User: The target is an H-type lectin domain-containing protein from Oscillatoriales: MQSGNTYNGSYQDNTWKLNQGPVGERIFTRAVTFESKFAQPPKVVIGLSGLDVDGTKNNRVQVTAKNITESGFVVEYKTWYDTVLYSVWTNWVAYGE

The starting binder is a nanobody: QVQLVESGGGLVQAGGSLRLSCAASRSIYNLRRMGWYRQAPGKQRELVADISDRGFTMYADSVKGRFTIARDNAKNTAYLQMNSLKPEDTAVYYCNAKIKNGVVIELWGQGTQVTVSS

Predicted complex (target, then binder):
């Protein structure tokens, strides 16, 4: 069992564009590498632990663990329409053999 | 009462330019966003562009690269520079301001007609 957290946003990464851009679906991705390789791709549970948003717009955020392998996974941060996300925090747990 | 005072607009030939202005009638604490929506006859009002108090911008895909929004916080004023205008940009343009002070308060201007002839 391994666990961790992510913090991504406009304050630390100028490629984070979920605080701006065209109206519509917008996605940011981040790779997570496990400290110890699993024998097989684990199950990953990921959840939001914090948001910094523009409160003058509706909140729209989805986080997903994708491309899960024995070595890691990709966190996908998604928003849509006119939502402005400044920062998103997640906690994740991976378990398996 | 705070009011949004709009200026600019009018009739212009395709390929031309216009600059819209929108000023709050007095200083507003926590004026988080200013921008424009537009509505053509028979269509729903759509966001054109807006800008946060920190300078972050959003643009409708149809105007990106042609329109530029800017904000002068000292004057409580936003500006929309509209270049390379097309007949499909014809609409009533409404200034919008969003204030956040516990709750969100939204202000609308009276609207400014923009007509782009071909």
């Amino acid at each position: 069992m391994q666990s961790g957290n992510t913090y991504n946003g406009s304050y630390q990464d100028n490629t984070w564009k979920l605080n701006q851009g065209p109206v519509g679906e917008r996605i940011f991705t981040r790779a997570v590498t496990f400290e110890s390789k699993f024998a097989q791709p684990p199950k990953v549970v990921i959840g939001l632990s914090g948001l910094d948003v523009d409160g003058t717009k509706n909140n729209r955020v989805q986080v997903t663990a994708k491309n899960i392998t024995e070595s890691g996974f990709v966190v996908e941060y998604k928003t849509w329409y006119d939502t402005v996300l400044y920062s998103v925090w997640t906690n994740w747990v991976a378990y398996g053999e | 009462q705070v009011q949004l005072v709009e200026s600019g607009g009018g009739l212009v030939q395709a390929g031309g330019s216009l600059r819209l202005s929108c000023a709050a009638s007095r200083s507003i604490y926590n004026l988080r966003r200013m921008g424009w929506y537009r509505q053509a006859p028979g269509k729903q009002r759509e966001l054109v562009a807006d800008i946060s108090d920190r300078g972050f911008t959003m643009y409708a895909d149809s105007v990106k690269g042609r329109f530029t929004i800017a904000r002068d916080n000292a004057k409580n004023t936003a500006y929309l520079q509209m270049n390379s205008l097309k007949p499909e940009d014809t609409a009533v343009y409404y200034c919008n301001a969003k204030i956040k002070n516990g709750v969100v308060i939204e202000l609308w201007g009276q609207g400014t007609q923009v007509t782009v002839s071909s």

Where do they meet?

Expert: Numbering each chain sequentially, the binder's CDR2 lies against target Asn19 to Val23, with binder Met58 also reaching target Arg26, Asp82 and Val84. Binder Arg33 and Asp50 form salt bridges with target Asp54 and Lys57, respectively, while binder Arg32, Lys98 and Val104 surround target Thr56. All structures and outcomes here are computed predictions, not measurements.

User: Taking the best design so far as the parent each time, does Met58Pro help or hurt?

Expert: It is predicted to hurt. Methionine touches five target residues, while the proline variant has no reliable pose. Proline's short, backbone-constraining ring probably fits this patch poorly.

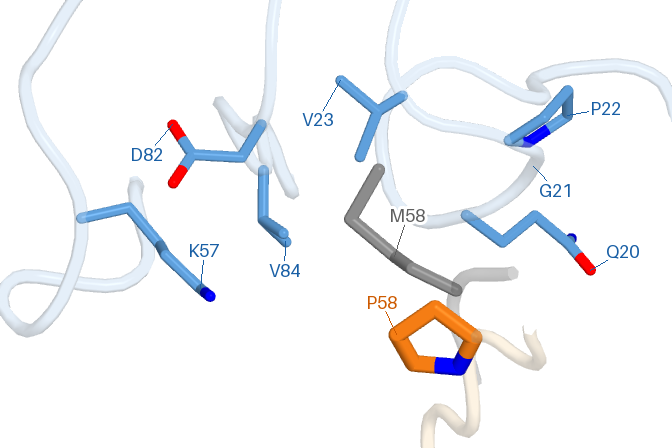
Met58Pro near target Val23, Asp82 and Val84, with the old side chain gray, the new orange and target residues blue. Dashes in these pictures mark polar contacts in a single prediction; only those that persist from model to model count as bonds in the text.

User: Does Tyr59His/Lys98Asn/Lys100Ser reduce binding?

Expert: Yes, predicted binding falls. In the parent, Tyr59 makes a backbone hydrogen bond with target Val23, and Lys98 rests on target Thr56, which Lys100 only grazes. The variant cannot be placed confidently, leaving the cause open.

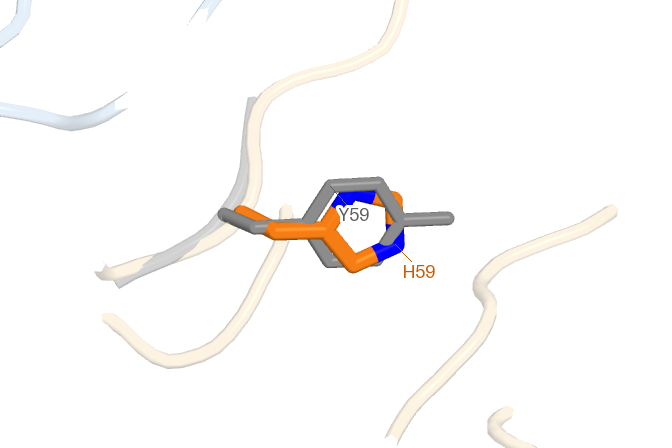
Tyr59His, overlaid on the parent's pose.

User: Should Arg33Trp/Arg54Glu/Phe56Leu strengthen or weaken binding?

Expert: It is predicted to weaken it. The edits remove side chains that pair with target Asp54, hydrogen-bond to target Tyr11 and lie against target Asn19 and Tyr86. No dependable pose emerges; losing positive charge near target aspartates may contribute.

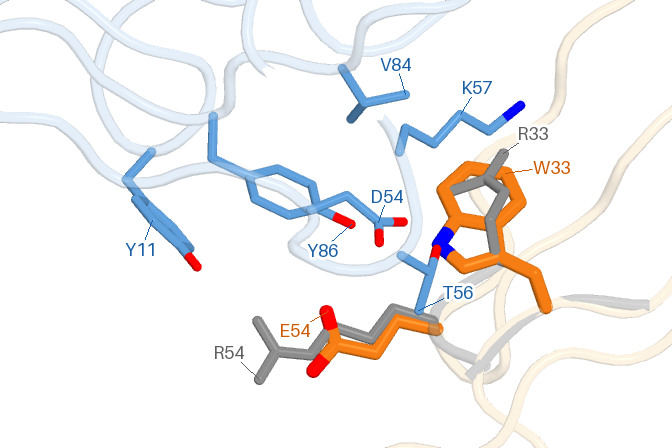
Arg33Trp/Arg54Glu on the parent's pose, near target Tyr11 and Asp54.

User: Does Tyr59Arg help or hurt?

Expert: It helps in the prediction and becomes the parent. Arg59 keeps the backbone bond to target Val23 and adds one to target Gly21, which binder Met58 now touches too. The benefit may come from better backbone alignment, since no new salt bridge appears.

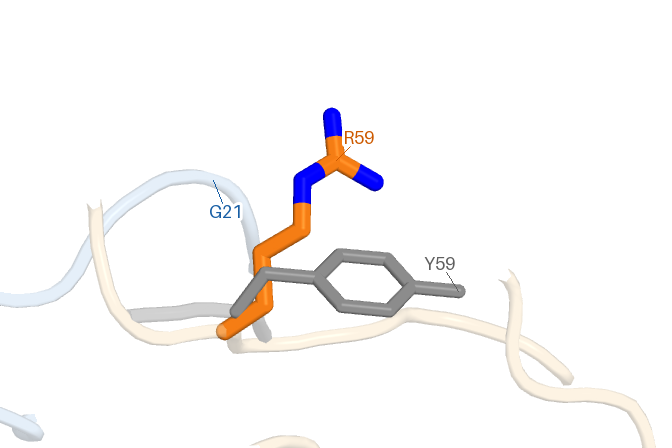
Tyr59Arg beside target Gly21.

User: Does Ser52Thr/Thr57Ser/Arg59Trp reduce binding?

Expert: No, predicted binding holds, and the parent stays. Binder positions 57 and 59 retain their backbone bonds, tryptophan adds packing against target Gly21 and Pro22, and Thr52 merely brushes target Asp54 and Tyr86. The contacts don't explain why the extra packing brings no gain.

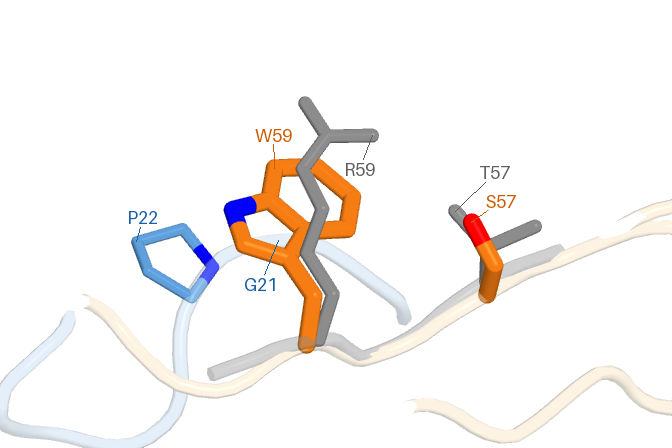
Thr57Ser/Arg59Trp beside target Gly21 and Pro22.

User: Is Asp50Arg/Arg54Ile/Arg59Gly predicted to strengthen or weaken binding?

Expert: To weaken it greatly, with no reliable pose. Binder Asp50 pairs with target Lys57, so arginine there could bring repulsion. The variant also gives up Arg54, which lies against target Tyr86, and glycine may loosen the paired backbone.

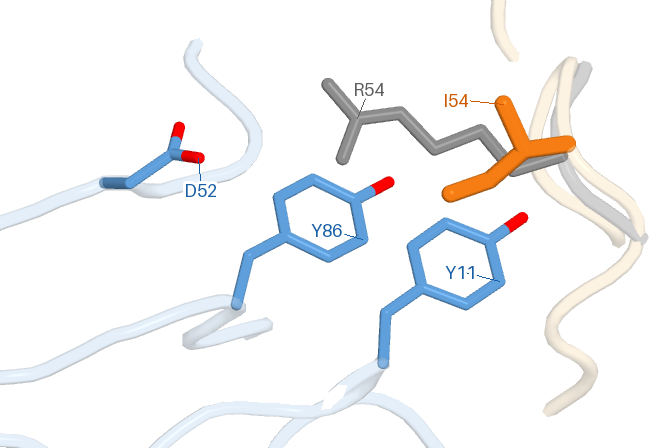
Arg54Ile on the parent's pose, near target Tyr11, Asp52 and Tyr86.

User: Does Phe56Gly/Thr57Ser/Arg59Trp help or hurt?

Expert: It is predicted to help greatly, and all three edits carry forward. Phenylalanine's packing against target Gln20 and Tyr86 disappears, but binder Ser52 gains a hydrogen bond to that tyrosine, binder Arg54 gains a salt bridge with target Asp52, and Trp59 covers target Gly21 and Pro22.

Thr57Ser/Arg59Trp brings no gain alongside Ser52Thr, which points toward Phe56Gly without isolating it. Removing the ring may let CDR2 settle more favorably.

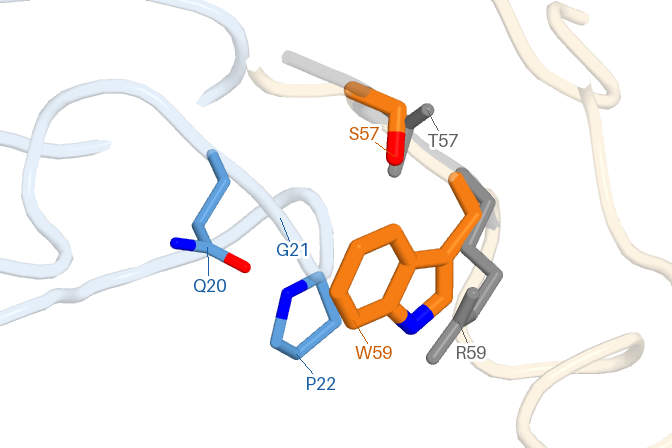
Thr57Ser/Arg59Trp beside target Gln20, Gly21 and Pro22.

User: Does Arg33Tyr/Arg54Trp/Met58Tyr reduce binding?

Expert: Yes, sharply in the prediction, and the pose is uncertain. Neutral aromatics cannot replace the arginines' salt bridges to target Asp54 and Asp52, and tyrosine may crowd the patch that flexible methionine occupies.

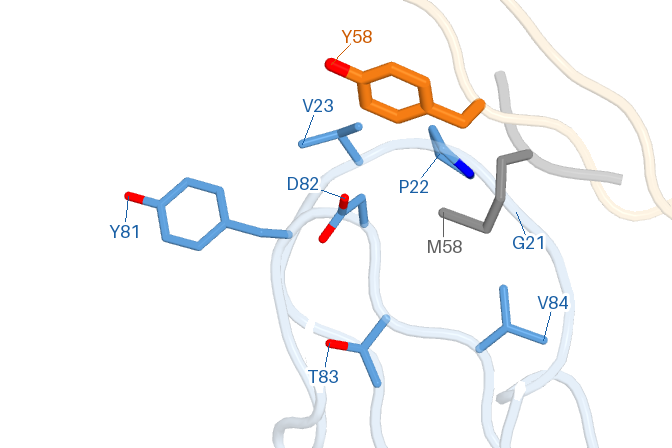
Met58Tyr near target Val23, Tyr81, Asp82 and Val84.

User: Should Trp59Tyr strengthen or weaken binding?

Expert: It is predicted to weaken it greatly. Tyrosine makes backbone bonds to target Gly21 and Val23 but loses tryptophan's packing against target Gly21 and Pro22, although binder Lys64 now touches that proline. This single edit suggests that the broader ring matters in this parent, perhaps by covering the surface glycine leaves exposed.

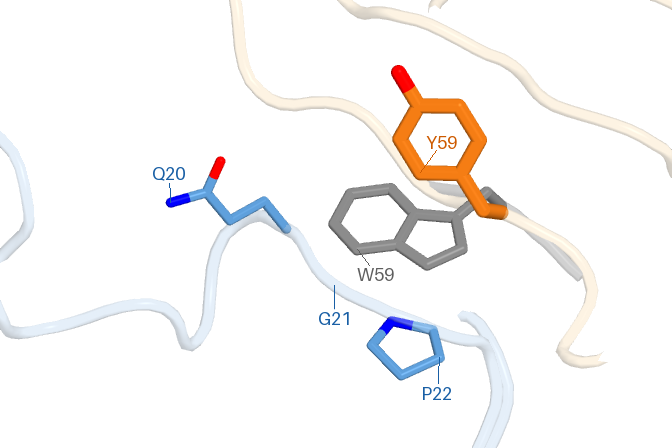
Trp59Tyr beside target Gln20, Gly21 and Pro22.

User: Does Arg54His/Met58Leu/Val104Ser help or hurt?

Expert: It hurts predicted binding badly. Histidine touches target Tyr11 instead of pairing with target Asp52, leucine loses methionine's contacts with target Gly21, Val23 and Arg26, and serine scarcely reaches target Thr56. Any of these losses could contribute.

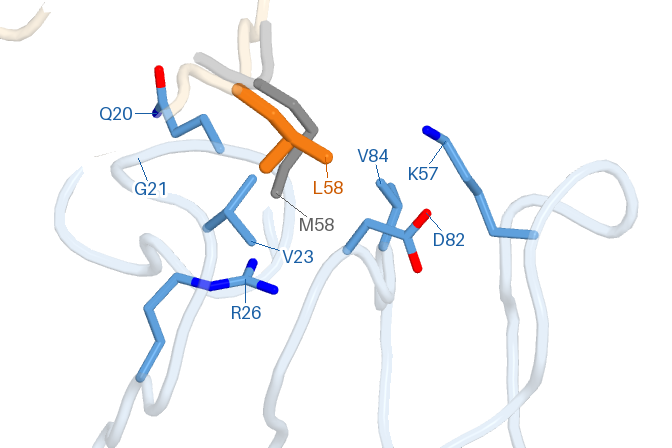
Met58Leu near target Gln20, Val23, Asp82 and Val84.

User: Does Ser52Asn/Arg54Tyr/Ser57Pro reduce binding?

Expert: Yes, predicted binding drops steeply. Asn52 still bonds to target Tyr86, and Pro57 to the backbone of target Gly21. Tyr54 finds no stable partner, making the lost salt bridge to target Asp52 a plausible contributor.

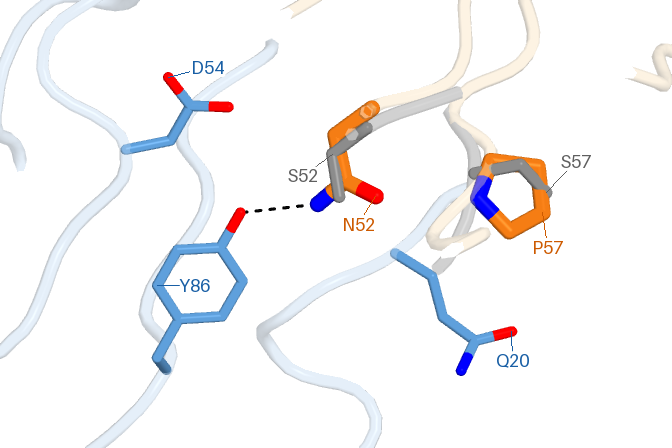
Ser52Asn/Ser57Pro near target Gln20, Asp54 and Tyr86.

User: Is Ser52Asn alone predicted to strengthen or weaken binding?

Expert: To weaken it. Asparagine keeps the hydrogen bond to target Tyr86 and adds one to target Asp54, but binder Arg33 loses packing against that aspartate, as does binder Lys100 against target Gly55. An extra bond may not repay disturbed packing.

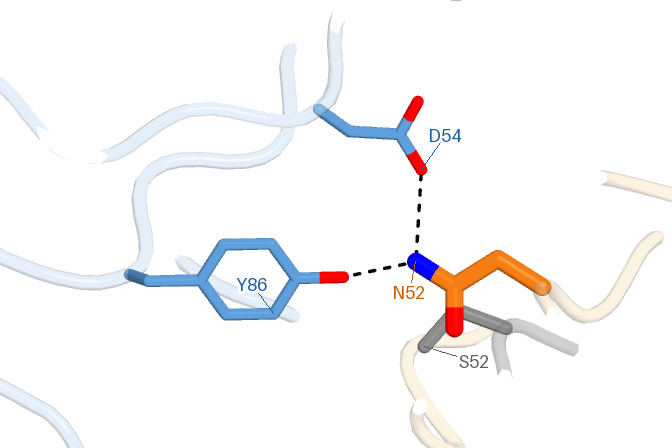
Ser52Asn beside target Asp54 and Tyr86.

User: Does Arg54Ile/Trp59Asp/Val104Lys help or hurt?

Expert: It is expected to hurt greatly, and no dependable pose emerges. Isoleucine cannot pair with target Asp52, while charged groups replace the side chains covering target Pro22 and Thr56, where they may be costly to bury.

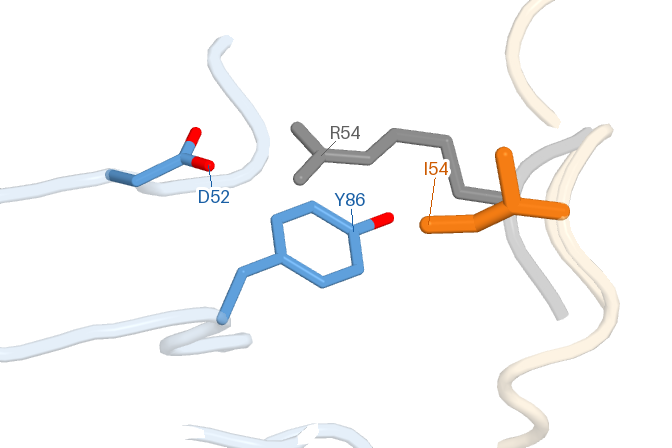
Arg54Ile on the parent's pose, near target Asp52 and Tyr86.

User: Does Arg32Trp/Arg33Tyr/Trp59Gln reduce binding?

Expert: Yes, by a large predicted margin. The parent uses these side chains to touch target Thr56, pair with target Asp54 and cover target Pro22. Without a trustworthy pose, their separate effects remain unclear.

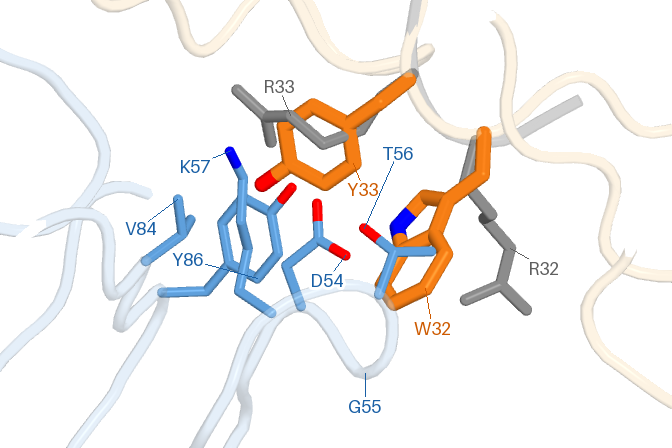
Arg32Trp/Arg33Tyr on the parent's pose, near target Asp54, Thr56 and Lys57.

User: Should Asp50Gln/Ser57Arg/Met58His strengthen or weaken binding?

Expert: It is predicted to weaken it greatly, leaving the pose unresolved. Glutamine lacks the charge that pairs with target Lys57, arginine adds bulk near target Gly21, and polar histidine may suit target Val23 and Val84 poorly.

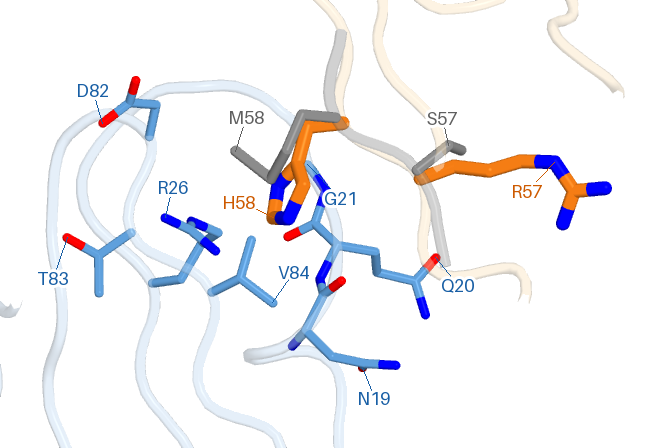
Ser57Arg/Met58His on the parent's pose, near target Gly21, Arg26 and Val84.

User: Does Arg32His/Arg33Ala/Arg54Tyr help or hurt?

Expert: It hurts severely in the prediction. The variant lacks a reliable pose, plausibly because both arginines that pair with target Asp54 and Asp52 are gone, along with the one against target Thr56.

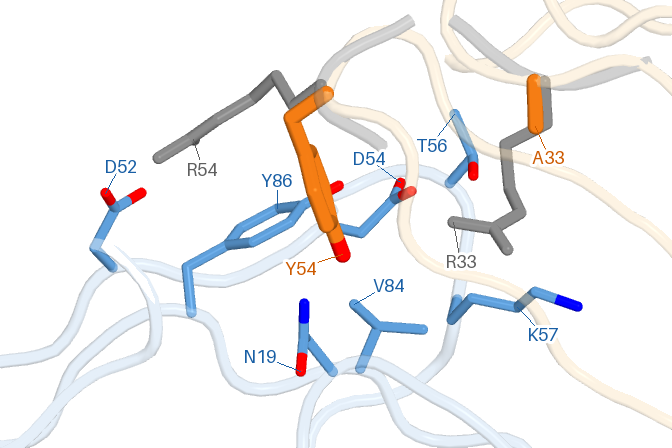
Arg33Ala/Arg54Tyr on the parent's pose, near target Asp52, Asp54 and Tyr86.

User: Does Ser52Tyr/Arg54Leu/Gly55Ser reduce binding?

Expert: Yes, modelled binding is far weaker and the placement uncertain. Tyrosine may be too large where serine bonds to target Tyr86, leucine offers target Asp52 no charge, and replacing glycine could restrict the CDR2 turn.

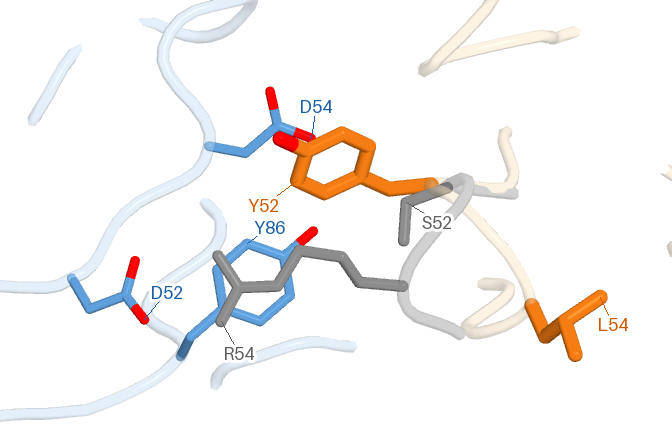
Ser52Tyr/Arg54Leu on the parent's pose, near target Asp52, Asp54 and Tyr86.

User: Is Ser52Thr/Met58Ile/Asn101Asp predicted to strengthen or weaken binding?

Expert: To strengthen it, so these edits are kept. Thr52 retains the bond to target Tyr86 and rests against target Asp54. Ile58 covers a smaller patch, target Val23, Asp82 and Val84, while its neighbors gain backbone bonds to target Asn19 and Gly21. Beta-branched side chains may favor this extended backbone.

Binder Arg33 gains a bond to the backbone of target Asp82, binder Asp50 loses its salt bridge, and Asp101 has no consistent target contact. No single edit can take the credit.

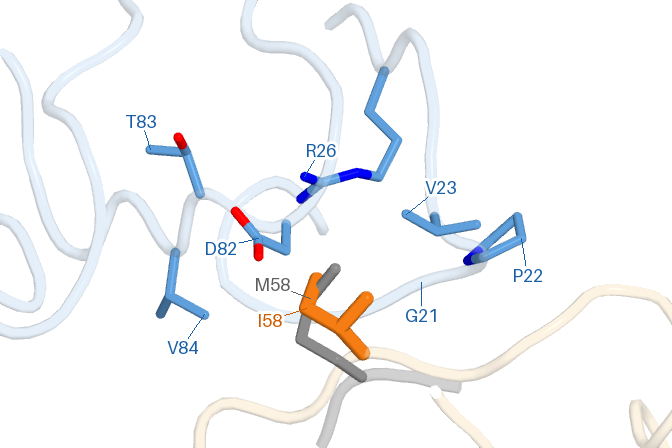
Met58Ile near target Val23, Asp82 and Val84.

User: Which design comes out best, and what does this target want?

Expert: That last variant, predicted to bind far better than the start, with moderate confidence in its interface: QVQLVESGGGLVQAGGSLRLSCAASRSIYNLRRMGWYRQAPGKQRELVADITDRGGSIWADSVKGRFTIARDNAKNTAYLQMNSLKPEDTAVYYCNAKIKDGVVIELWGQGTQVTVSS

It carries Ser52Thr/Phe56Gly/Thr57Ser/Met58Ile/Tyr59Trp/Asn101Asp.

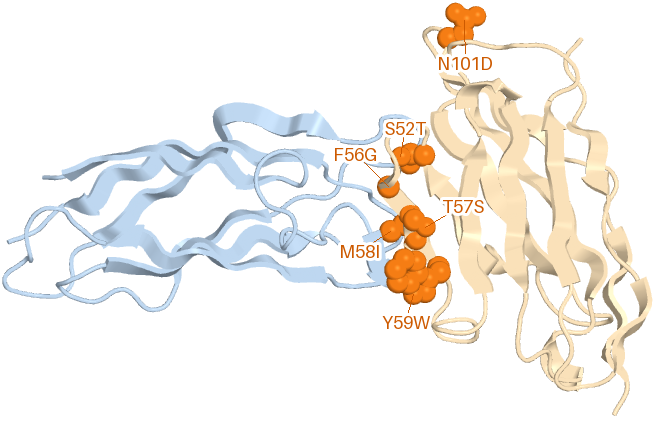
The final complex, with the target pale blue, the binder pale orange and side chains changed from the start as orange spheres.

The predictions favor a binder backbone at 57 to 59 that pairs with target Asn19, Gly21 and Val23. Along it, they favor tryptophan at 59 over target Gly21 and Pro22, and isoleucine or methionine at 58 against target Val23 and Val84, in combination with glycine at 56. Binder position 52 suits a small hydroxyl side chain facing target Tyr86.

They also favor keeping binder Arg33 and Arg54 opposite target Asp54 and Asp52: every variant replacing either fares worse, though always with other edits. Binder Arg32, Lys98 and Val104 remain around target Thr56, whereas the salt bridge to target Lys57 appears dispensable.

The clearest things to avoid are proline at 58, asparagine at 52 and trading Trp59 for tyrosine, each of which lowers predicted binding on its own.